Designing an antibody against TusB

The target is the sulfurtransferase complex subunit TusB from Saccharospirillum: MAFLTLTQPPTPRQLALFHVWLTSEDRLLLREDARVMIWQPNPTEAQGYIRESDAQALGGERHPDWALINDADWVEMTQQQHPVVTW

The starting antibody Fv, with each chain numbered sequentially, is: VH: QVQLQQSGAELAKPGASVNLSCKASGYTFTDGVIHWVKQRPGQGLEWIGYILTDTGYSSYNQQFKDKATLTADKSSSTAYMQLSRLTYEDSSVYYCARLPGTGSEEYVKSLVWGTGTTVTVSS VL: DVLMTQIPLSLPVSLGDQASISCRSSQNLLYSNGNNSLEWYLQKPGQSPKLLIYKASNRLSGVPDRFSGSGSGTDFTLKISRVEAEDLGVYYCFQSFEEPFTFGSGTKLEIK

Predicted starting complex, target first:
């Protein structure tokens, strides 16, 4: 299933696409500007993740829909899932 | 000590712009988010928006999206807020702040408000 | 927008009294992990606001234990067991659950 890395908060049109494209078997990782999404529920069906270092640098209450991962978890996930997409 | 030192009082005419600064010290500037808050004389607090200091991404309260512009300069550990097309309604004290959220106990200890900058809009 | 309603707007007390301040949000601030995205601040005259309580009930290090926060979901309370002169000022609740982030209108704790 897909592993999507999101680097910016999605537009409404992108969210509509994610609603059609992503399933509960897909994974969504927040990086860069997209990290602000941790303060709100995951708007997609995908399993939501953020790296521990990225969450710590941001602050704020992390919504429980976004699971923390360490570097080992991140490497393992990128090795197991295809396609890997950076948006 | 974690500190946010804000620039001095501003006196401006209607229609002008001002640029307020917020210099951080005592923590890694790119760790976290700087919020900006407005307080009119004798009144409550209004959240303006925030900026991610590592990427420059900002988000605004819709009431302020045409009024305020947030920027950050990593080299000087300074966040800025520009207020444009000033009116008398913009006369207030403006704070920058690191506000609470999830994070380590160490992050919670770095939650601090700036010293405040008074902006007075007068003819 | 999440509306934050504080009661009372003004709370006159004598020193040594117990004080109780209410904050109600227009929507649930409780995450499924049991944390509430609700803070309490005190602004003394001529000063910047200062954090007292985060996650509804967690007292910041250095805040006296006479301050306690309670409540969950939409109803929150700040209590001061014995008011001292240094406690006077305006108290604000604040939510960071949903943008735009919002403050309560404030409660002025003042001498009777």
């Amino acid at each position: 299933m897909a592993f999507l890395t999101l680097t910016q908060p999605p537009t409404p049109r992108q969210l509509a696409l994610f609603h059609v494209w992503l399933t509960s078997e897909d994974r969504l990782l927040l990086r860069e500007d997209a990290r602000v999404m941790i303060w709100q529920p995951n708007p997609t069906e995908a399993q939501g993740y953020i790296r521990e270092s990225d969450a710590q640098a941001l602050g704020g209450e992390r919504h429980p829909d976004w699971a923390l991962i360490n570097d080992a978890d991140w490497v393992e996930m990128t090795q197991q899932q295809h396609p890997v997409v950076t948006w | 000590q974690v500190q946010l030192q804000q620039s001095g009082a501003e006196l401006a005419k209607p229609g002008a712009s001002v640029n307020l600064s917020c210099k951080a010290s005592g923590y890694t500037f790119t760790d976290g988010v700087i919020h900006w808050v407005k307080q009119r004389p004798g009144q409550g607090l209004e959240w303006i928006g925030y900026i991610l200091t590592d990427t420059g991404y900002s988000s605004y309260n819709q009431q302020f999206k045409d009024k305020a512009t947030l920027t950050a300069d990593k080299s000087s550990s300074t966040a800025y807020m520009q207020l444009s097309r000033l009116t008398y309604e913009d006369s207030s004290v403006y704070y920058c702040a690191r506000l609470p959220g999830t994070g380590s106990e160490e992050y919670v200890k770095s939650l601090v408000w700036g010293t405040g900058t008074t902006v007075t809009v007068s003819s | 927008d999440v509306l934050m309603t504080q009661i009372p707007l003004s709370l006159p007390v004598s020193l040594g009294d117990q004080a109780s301040i209410s904050c109600r949000s227009s929507q649930n601030l409780l995450y499924s992990n049991g944390n509430n995205s609700l803070e309490w601040y005190l602004q003394k005259p001529g000063q910047s606001p200062k954090l007292l309580i985060y996650k509804a009930s967690n007292r910041l290090s250095g805040v006296p234990d006479r301050f306690s926060g309670s409540g969950s979901g939409t109803d929150f309370t700040l209590k001061i067991s014995r008011v001292e002169a240094e406690d006077l000022g305006v108290y604000y609740c604040f939510q960071s659950f949903e943008e735009p982030f919002t403050f309560g209108s404030g409660t002025k704790l003042e001498i009777k």

Every structure and every effect on binding here is a model's prediction, plausible but not measured.

We begin with H:T102P, and predicted affinity falls. H: and L: mark the antibody's heavy and light chains, and residues without a prefix belong to the target. In CDR-H3, the threonine lies against the loop residues G60, E61 and R62 and forms a backbone hydrogen bond with G60. Proline gives these up and rests against W39. Its ring removes the backbone NH and restricts the chain, which probably suits this backbone pairing poorly.

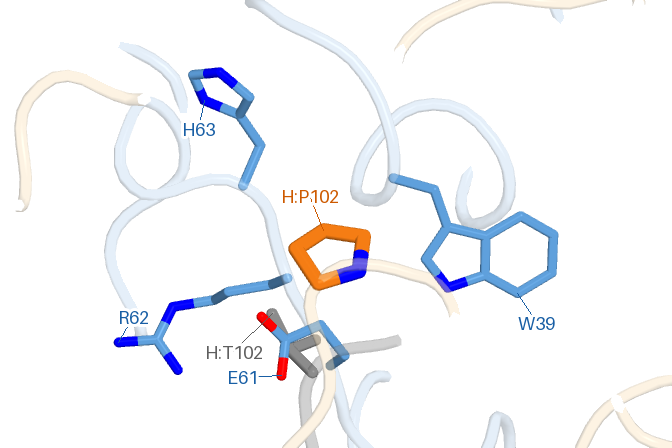
H:T102P near W39, E61, R62 and H63, with the old binder laid onto the new pose, the old side chain gray, the new one orange and target residues blue. Each close-up shows one of several predicted models, with close polar atoms joined by dashes; the text counts only contacts that most of the models share.

The variant H:V33G/H:P100V/H:G101S is less likely to bind, by the model. H:V33 in CDR-H1 normally sits against W39 and L58, while the two CDR-H3 residues only graze the loop around G60. The model cannot place the variant with confidence. Glycine strips away a hydrophobic side chain, a plausible cost, but the other mutations could matter too.

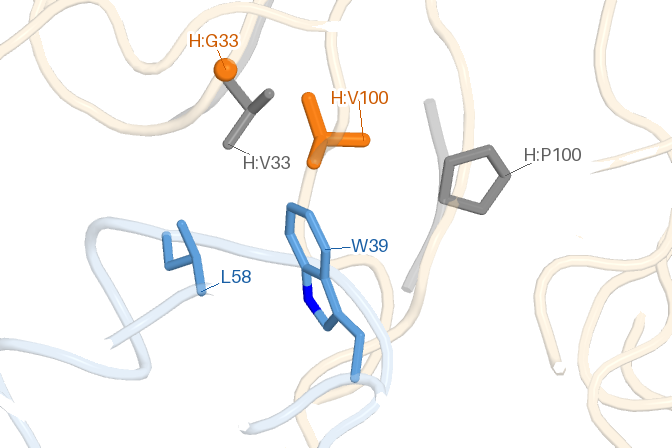
H:V33G and H:P100V with target residues W39 and L58.

With H:L52I/H:G103I/L:N35K, predicted affinity is much lower. Beforehand, H:L52 meets V36 on a target helix, H:G103 brushes Q56, and L:N35 hydrogen bonds to E61. Lysine might seem a natural partner for that glutamate, but no reliable pose emerges, so we cannot tell which change does the damage.

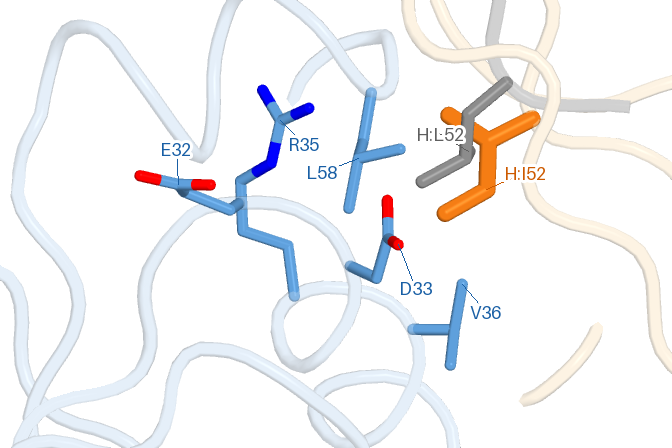
H:L52I with target residues E32, D33, R35, V36 and L58.

Next, H:D31Y/H:Y50D/L:S32V is predicted to be strongly deleterious. H:D31 and L:S32 are peripheral, just reaching A57 and P64, whereas H:Y50 in CDR-H2 covers V36 and W39. Again the pose is uncertain. Putting a charged aspartate against that hydrophobic pair is my main suspect, though it is not tested alone.

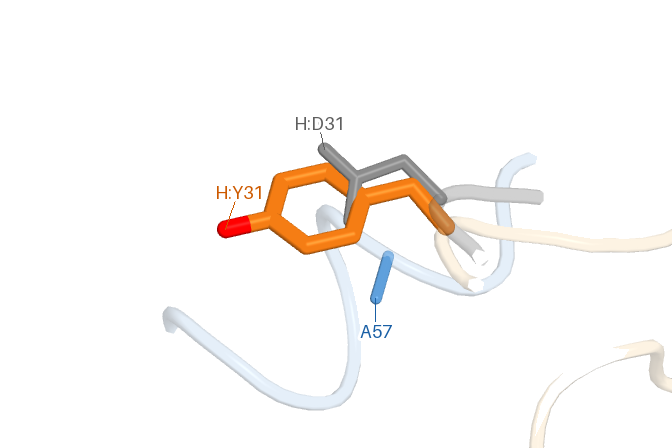
H:D31Y near A57, with the variant laid onto the earlier design's pose.

For H:L99Y/H:P100Y, predicted affinity rises. The leucine has no steady contact with the target, but H:Y99 lies against G59 and G60. Glycines leave their backbone exposed, offering a surface that a flat ring can cover. H:Y100 only skims G59, much as the proline skims G60, while H:T55 loses touch with E32 and H:T102 with E61. The new packing seems to outweigh those losses, and this pair enters the running best.

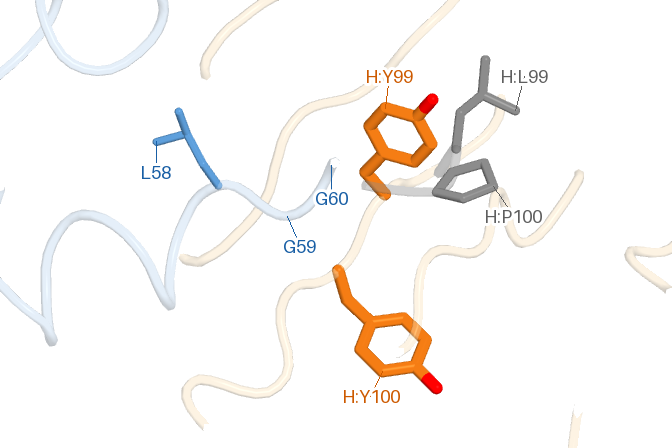
H:L99Y and H:P100Y near L58, G59 and G60, with the old binder laid onto the new pose.

On that background, H:Y50T/H:K109Q is predicted to bind more weakly. Threonine still reaches W39 but lets go of V36. In CDR-H3, glutamine keeps the lysine's contact with G60 but loses E61, along with the positive charge that complements it. Either loss could matter, and fresh contacts elsewhere with L58, R62 and P41 do not make up the difference.

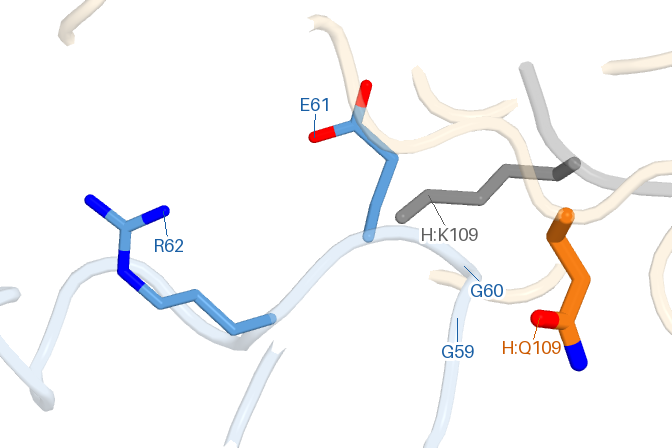
H:K109Q with target residues G59, G60, E61 and R62.

The single mutation L:F101W raises predicted affinity sharply. This CDR-L3 position meets W39 both before and after, and the larger indole presumably offers the target's tryptophan more surface. H:L52 also picks up D33, while the backbone hydrogen bond from H:G32 to A57 disappears. The tryptophan is carried forward.

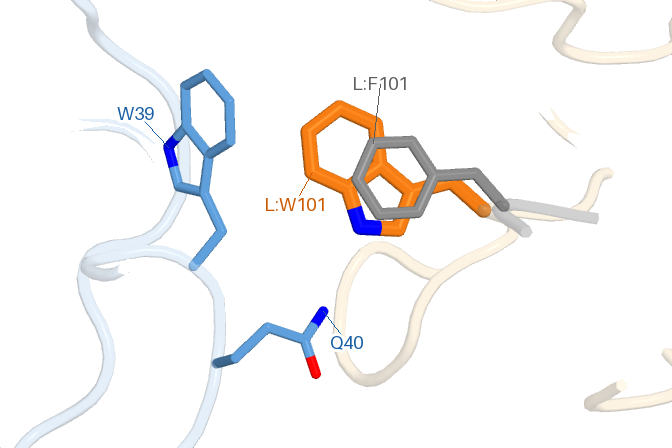
L:F101W with target residues W39 and Q40.

The variant H:Y57F/H:G103D/L:S96A is predicted to be beneficial. In CDR-H2, phenylalanine covers P9, D33 and V36 just as tyrosine does, suggesting that the ring is what counts there. H:D103 and L:A96 have no steady target contact, where their predecessors just reach Q56 and E61. Elsewhere, H:L52 leaves D33, but H:G32 regains its bond to A57, H:Y100 settles against Q56, and H:G101 forms a backbone hydrogen bond with Q56. CDR-H3 may be seating better, though no single mutation can take the credit. All three join the running best.

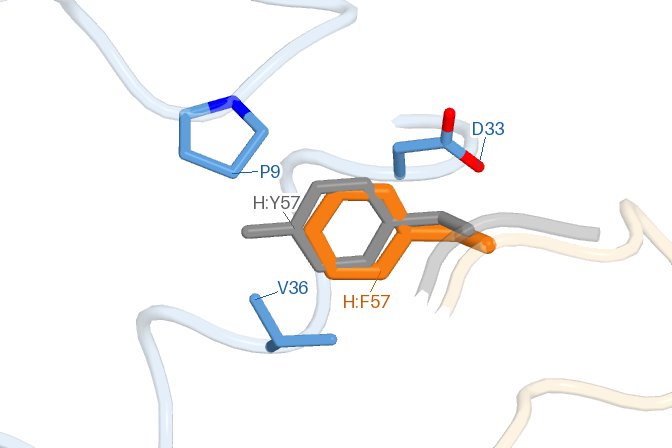
H:Y57F with target residues P9, D33 and V36.

With H:G32R/H:D54Y/H:S104R, predicted affinity drops steeply. In the running best, H:G32 bonds to the backbone of A57, H:D54 forms a salt bridge with R35, and H:S104 grazes E61. The variant has no trustworthy pose. Tyrosine removes the charge that pairs with R35, and arginine may crowd the close approach to A57, but these remain guesses.

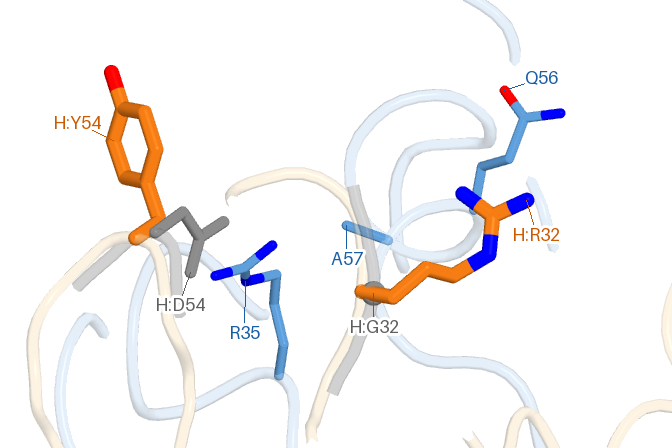
H:D54Y and H:G32R near R35, Q56 and A57, with the variant laid onto the earlier design's pose.

Predicted affinity is lower for H:F57Y/H:Y107E. The restored tyrosine at H:57 keeps the same partners. H:Y107, however, is another CDR-H3 ring lying over G59 and G60, and glutamate abandons them and hardly reaches Q56. H:E106 also loses its hydrogen bond to Q56. The missing ring is the likelier cause, and a new salt bridge between H:D103 and R62 does not rescue the variant.

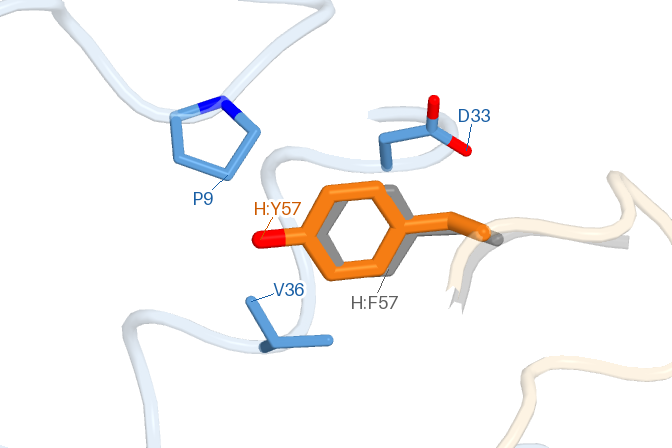
H:F57Y with target residues P9, D33 and V36.

Now take H:Y99F, which is predicted to bind far more weakly. Only a hydroxyl is removed, yet the ring slips off G60 and scarcely meets G59. H:Y100 leaves Q56 and gains a backbone bond to G60, while H:G101 loses its backbone bonds to Q56 and G59. I infer that the hydroxyl helps hold the loop in position, although no hydrogen bond from it to the target is apparent.

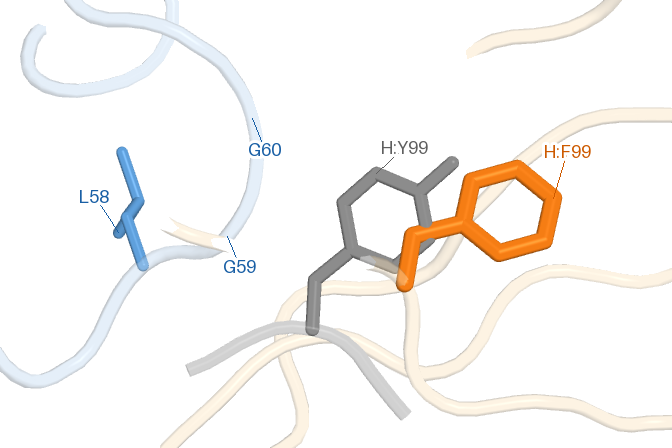
H:Y99F with target residues L58, G59 and G60.

The combination H:Y50S/H:F57Y/L:K55Y is much less likely to bind, by the model. Serine loses V36 and nearly loses W39, while H:57 keeps its partners. In CDR-L2, tyrosine still touches E61 but lacks the lysine's charge. L:Y31 and L:S37 gain hydrogen bonds to E61, and H:G101 loses its bond to G59. Each variant that shrinks H:Y50 fares worse, which points toward that ring without isolating it.

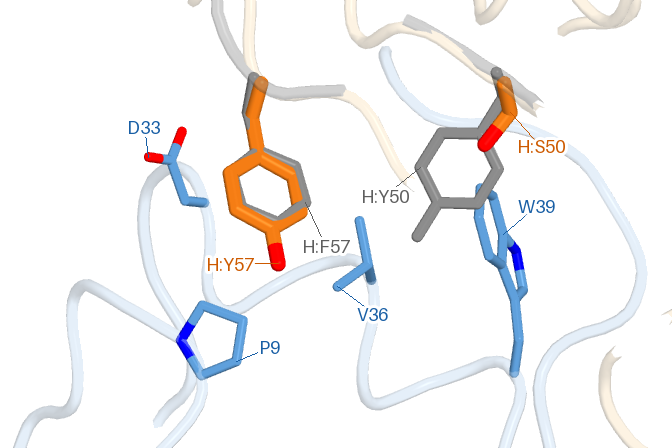
H:F57Y and H:Y50S with target residues P9, D33, V36 and W39.

For H:Y107F/L:F97Y, predicted affinity falls. Phenylalanine stays over G59 and G60, and the CDR-L3 tyrosine remains marginal, brushing Q40 as well as W39. The mutated residues' own contacts thus explain little. Nearby, however, H:Y99 loses G60 and H:G101 loses its bond to G59, suggesting a small shift in CDR-H3.

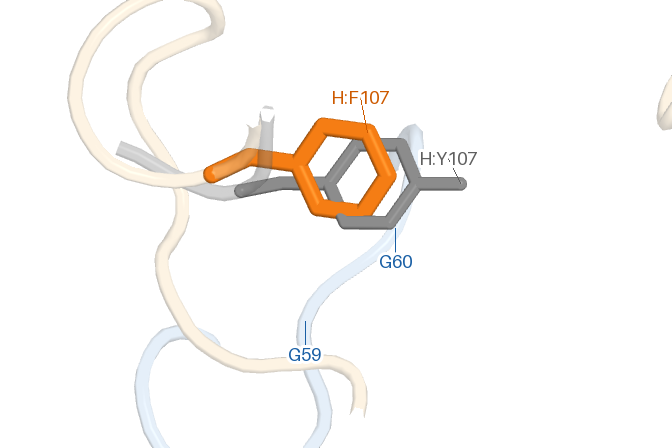
H:Y107F with target residues G59 and G60.

The pair H:Y100P/L:S37N lowers predicted affinity greatly. H:Y100 by now lies against Q56 and A57 near the end of a helix, whereas proline only skims G59 and G60. L:S37 has no steady contact, and asparagine just reaches E61. H:G101 loses its bond to G59, and H:T102 and H:E106 lose Q56. Although H:Y107 gains Q56 and H:D103 pairs with R62, the proline probably unsettles the loop's fit.

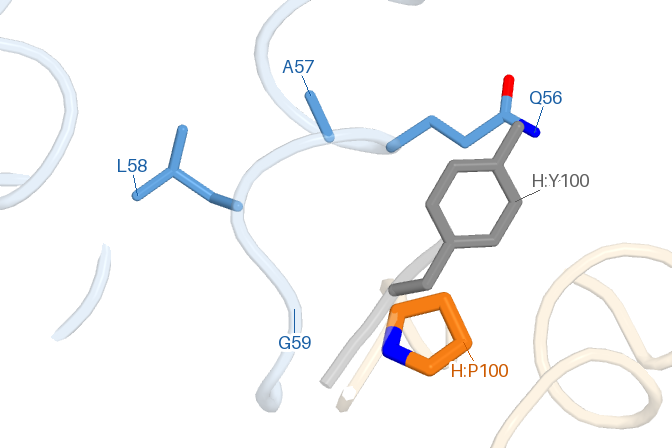
H:Y100P with target residues Q56, A57, L58 and G59.

The variant H:V33A/L:N33Y is predicted to be highly deleterious. Alanine trades the valine's packing against W39 and L58 for a backbone hydrogen bond with L58. In CDR-L1, tyrosine keeps the asparagine's contact with P64, adds H63 and hydrogen bonds to E61. Those gains may be worth less than the lost hydrophobic packing, and the bond from H:G101 to G59 goes as well.

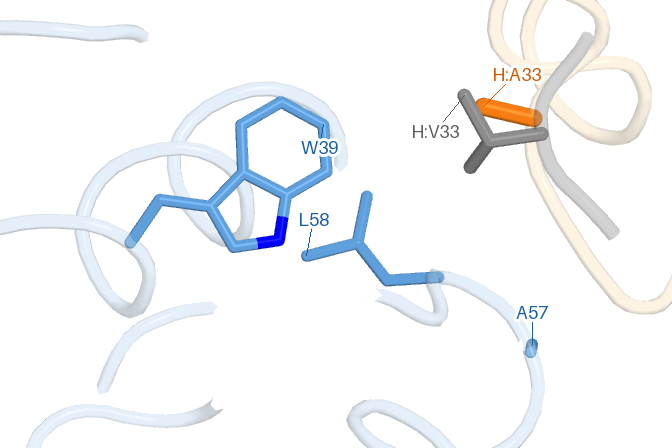
H:V33A with target residues W39, A57 and L58.

With H:L52Y alone, predicted affinity is far lower. The leucine rests against V36, and with tyrosine the model finds no dependable pose. A long, rigid ring may simply not fit against this helix.

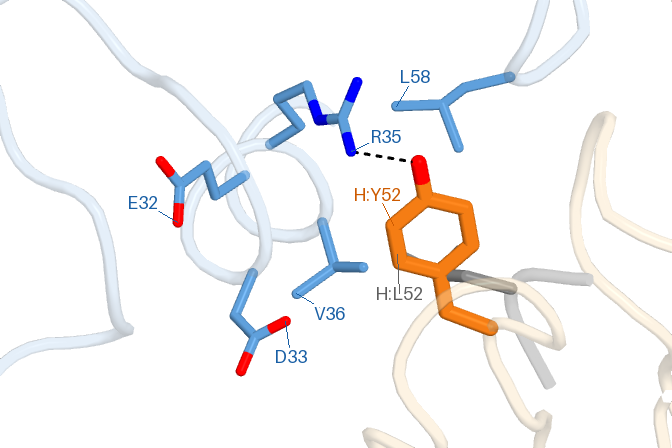
H:L52Y with target residues E32, D33, R35, V36 and L58.

The mutation H:Y100R is predicted to bind much more weakly. Arginine replaces the ring's packing on Q56 and A57 with a hydrogen bond to the Q56 backbone, and its own backbone bonds to G60. H:T102 gains a hydrogen bond to E61, but H:Y99 leaves G59, and H:G101 loses its bonds to Q56 and G59. As with proline here, removing the ring seems to disturb its neighbors.

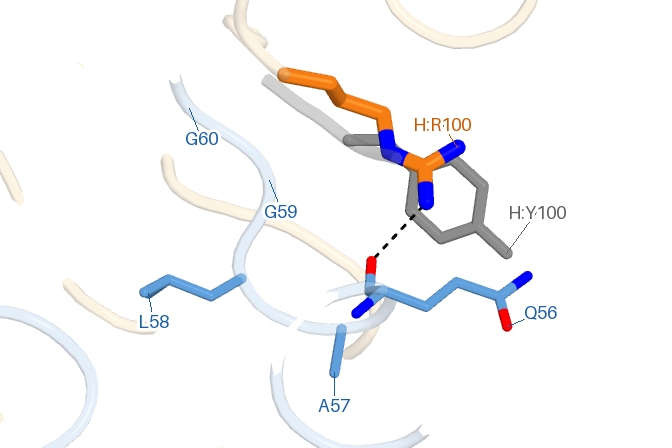
H:Y100R with target residues Q56, A57, L58, G59 and G60.

For H:G101S/L:F97I/L:E99T, predicted affinity is lower. The light chain positions are marginal before and after, near W39 and Q40. Serine, though, only grazes Q56 and G59, where glycine bonds to both through its backbone. H:G32 loses its bond to A57, and H:Y100 and H:T102 leave Q56. Even a small side chain may obstruct this approach, though the mutation is not isolated.

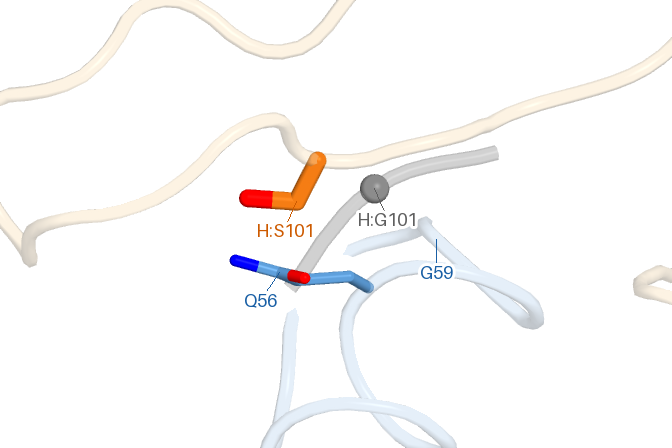
H:G101S with target residues Q56 and G59.

The best design overall carries H:Y57F/H:L99Y/H:P100Y/H:G103D/L:S96A/L:F101W. It has a confidently modelled interface and is predicted to bind far more tightly than the start: VH: QVQLQQSGAELAKPGASVNLSCKASGYTFTDGVIHWVKQRPGQGLEWIGYILTDTGFSSYNQQFKDKATLTADKSSSTAYMQLSRLTYEDSSVYYCARYYGTDSEEYVKSLVWGTGTTVTVSS VL: DVLMTQIPLSLPVSLGDQASISCRSSQNLLYSNGNNSLEWYLQKPGQSPKLLIYKASNRLSGVPDRFSGSGSGTDFTLKISRVEAEDLGVYYCFQAFEEPWTFGSGTKLEIK

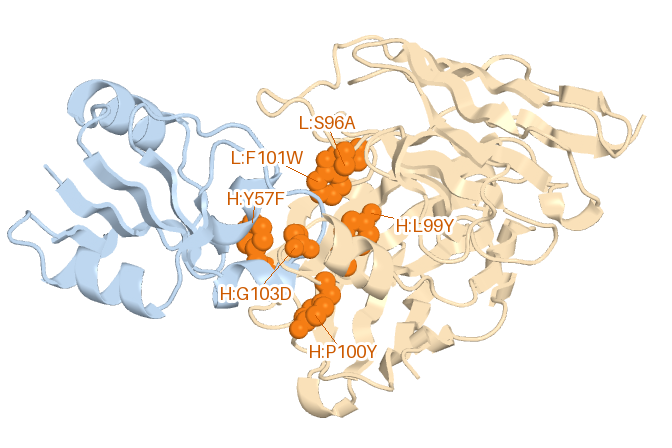
The final complex, with the target pale blue, the binder pale orange and side chains that differ from the start as orange spheres.

So what does this target want? Around V36 and W39, the predictions favor hydrophobic cover: tryptophan at L:101, rings at H:50 and H:57, valine at H:33 and leucine at H:52. Along Q56 through G60, they favor tyrosines at H:99, H:100 and H:107, with glycine at H:101 allowing backbone to meet backbone. The best design also keeps the H:G32 bond to A57, and opposite charges at H:D54 for R35 and L:K55 for E61, though none of these is tested alone.

The predictions argue against shrinking H:33 or H:50, putting a bulky ring at H:52, removing the hydroxyl at H:99, or placing proline at H:100 or H:102. They also caution against trading ring packing for new hydrogen bonds or salt bridges, which here repeatedly accompany lower predicted affinity.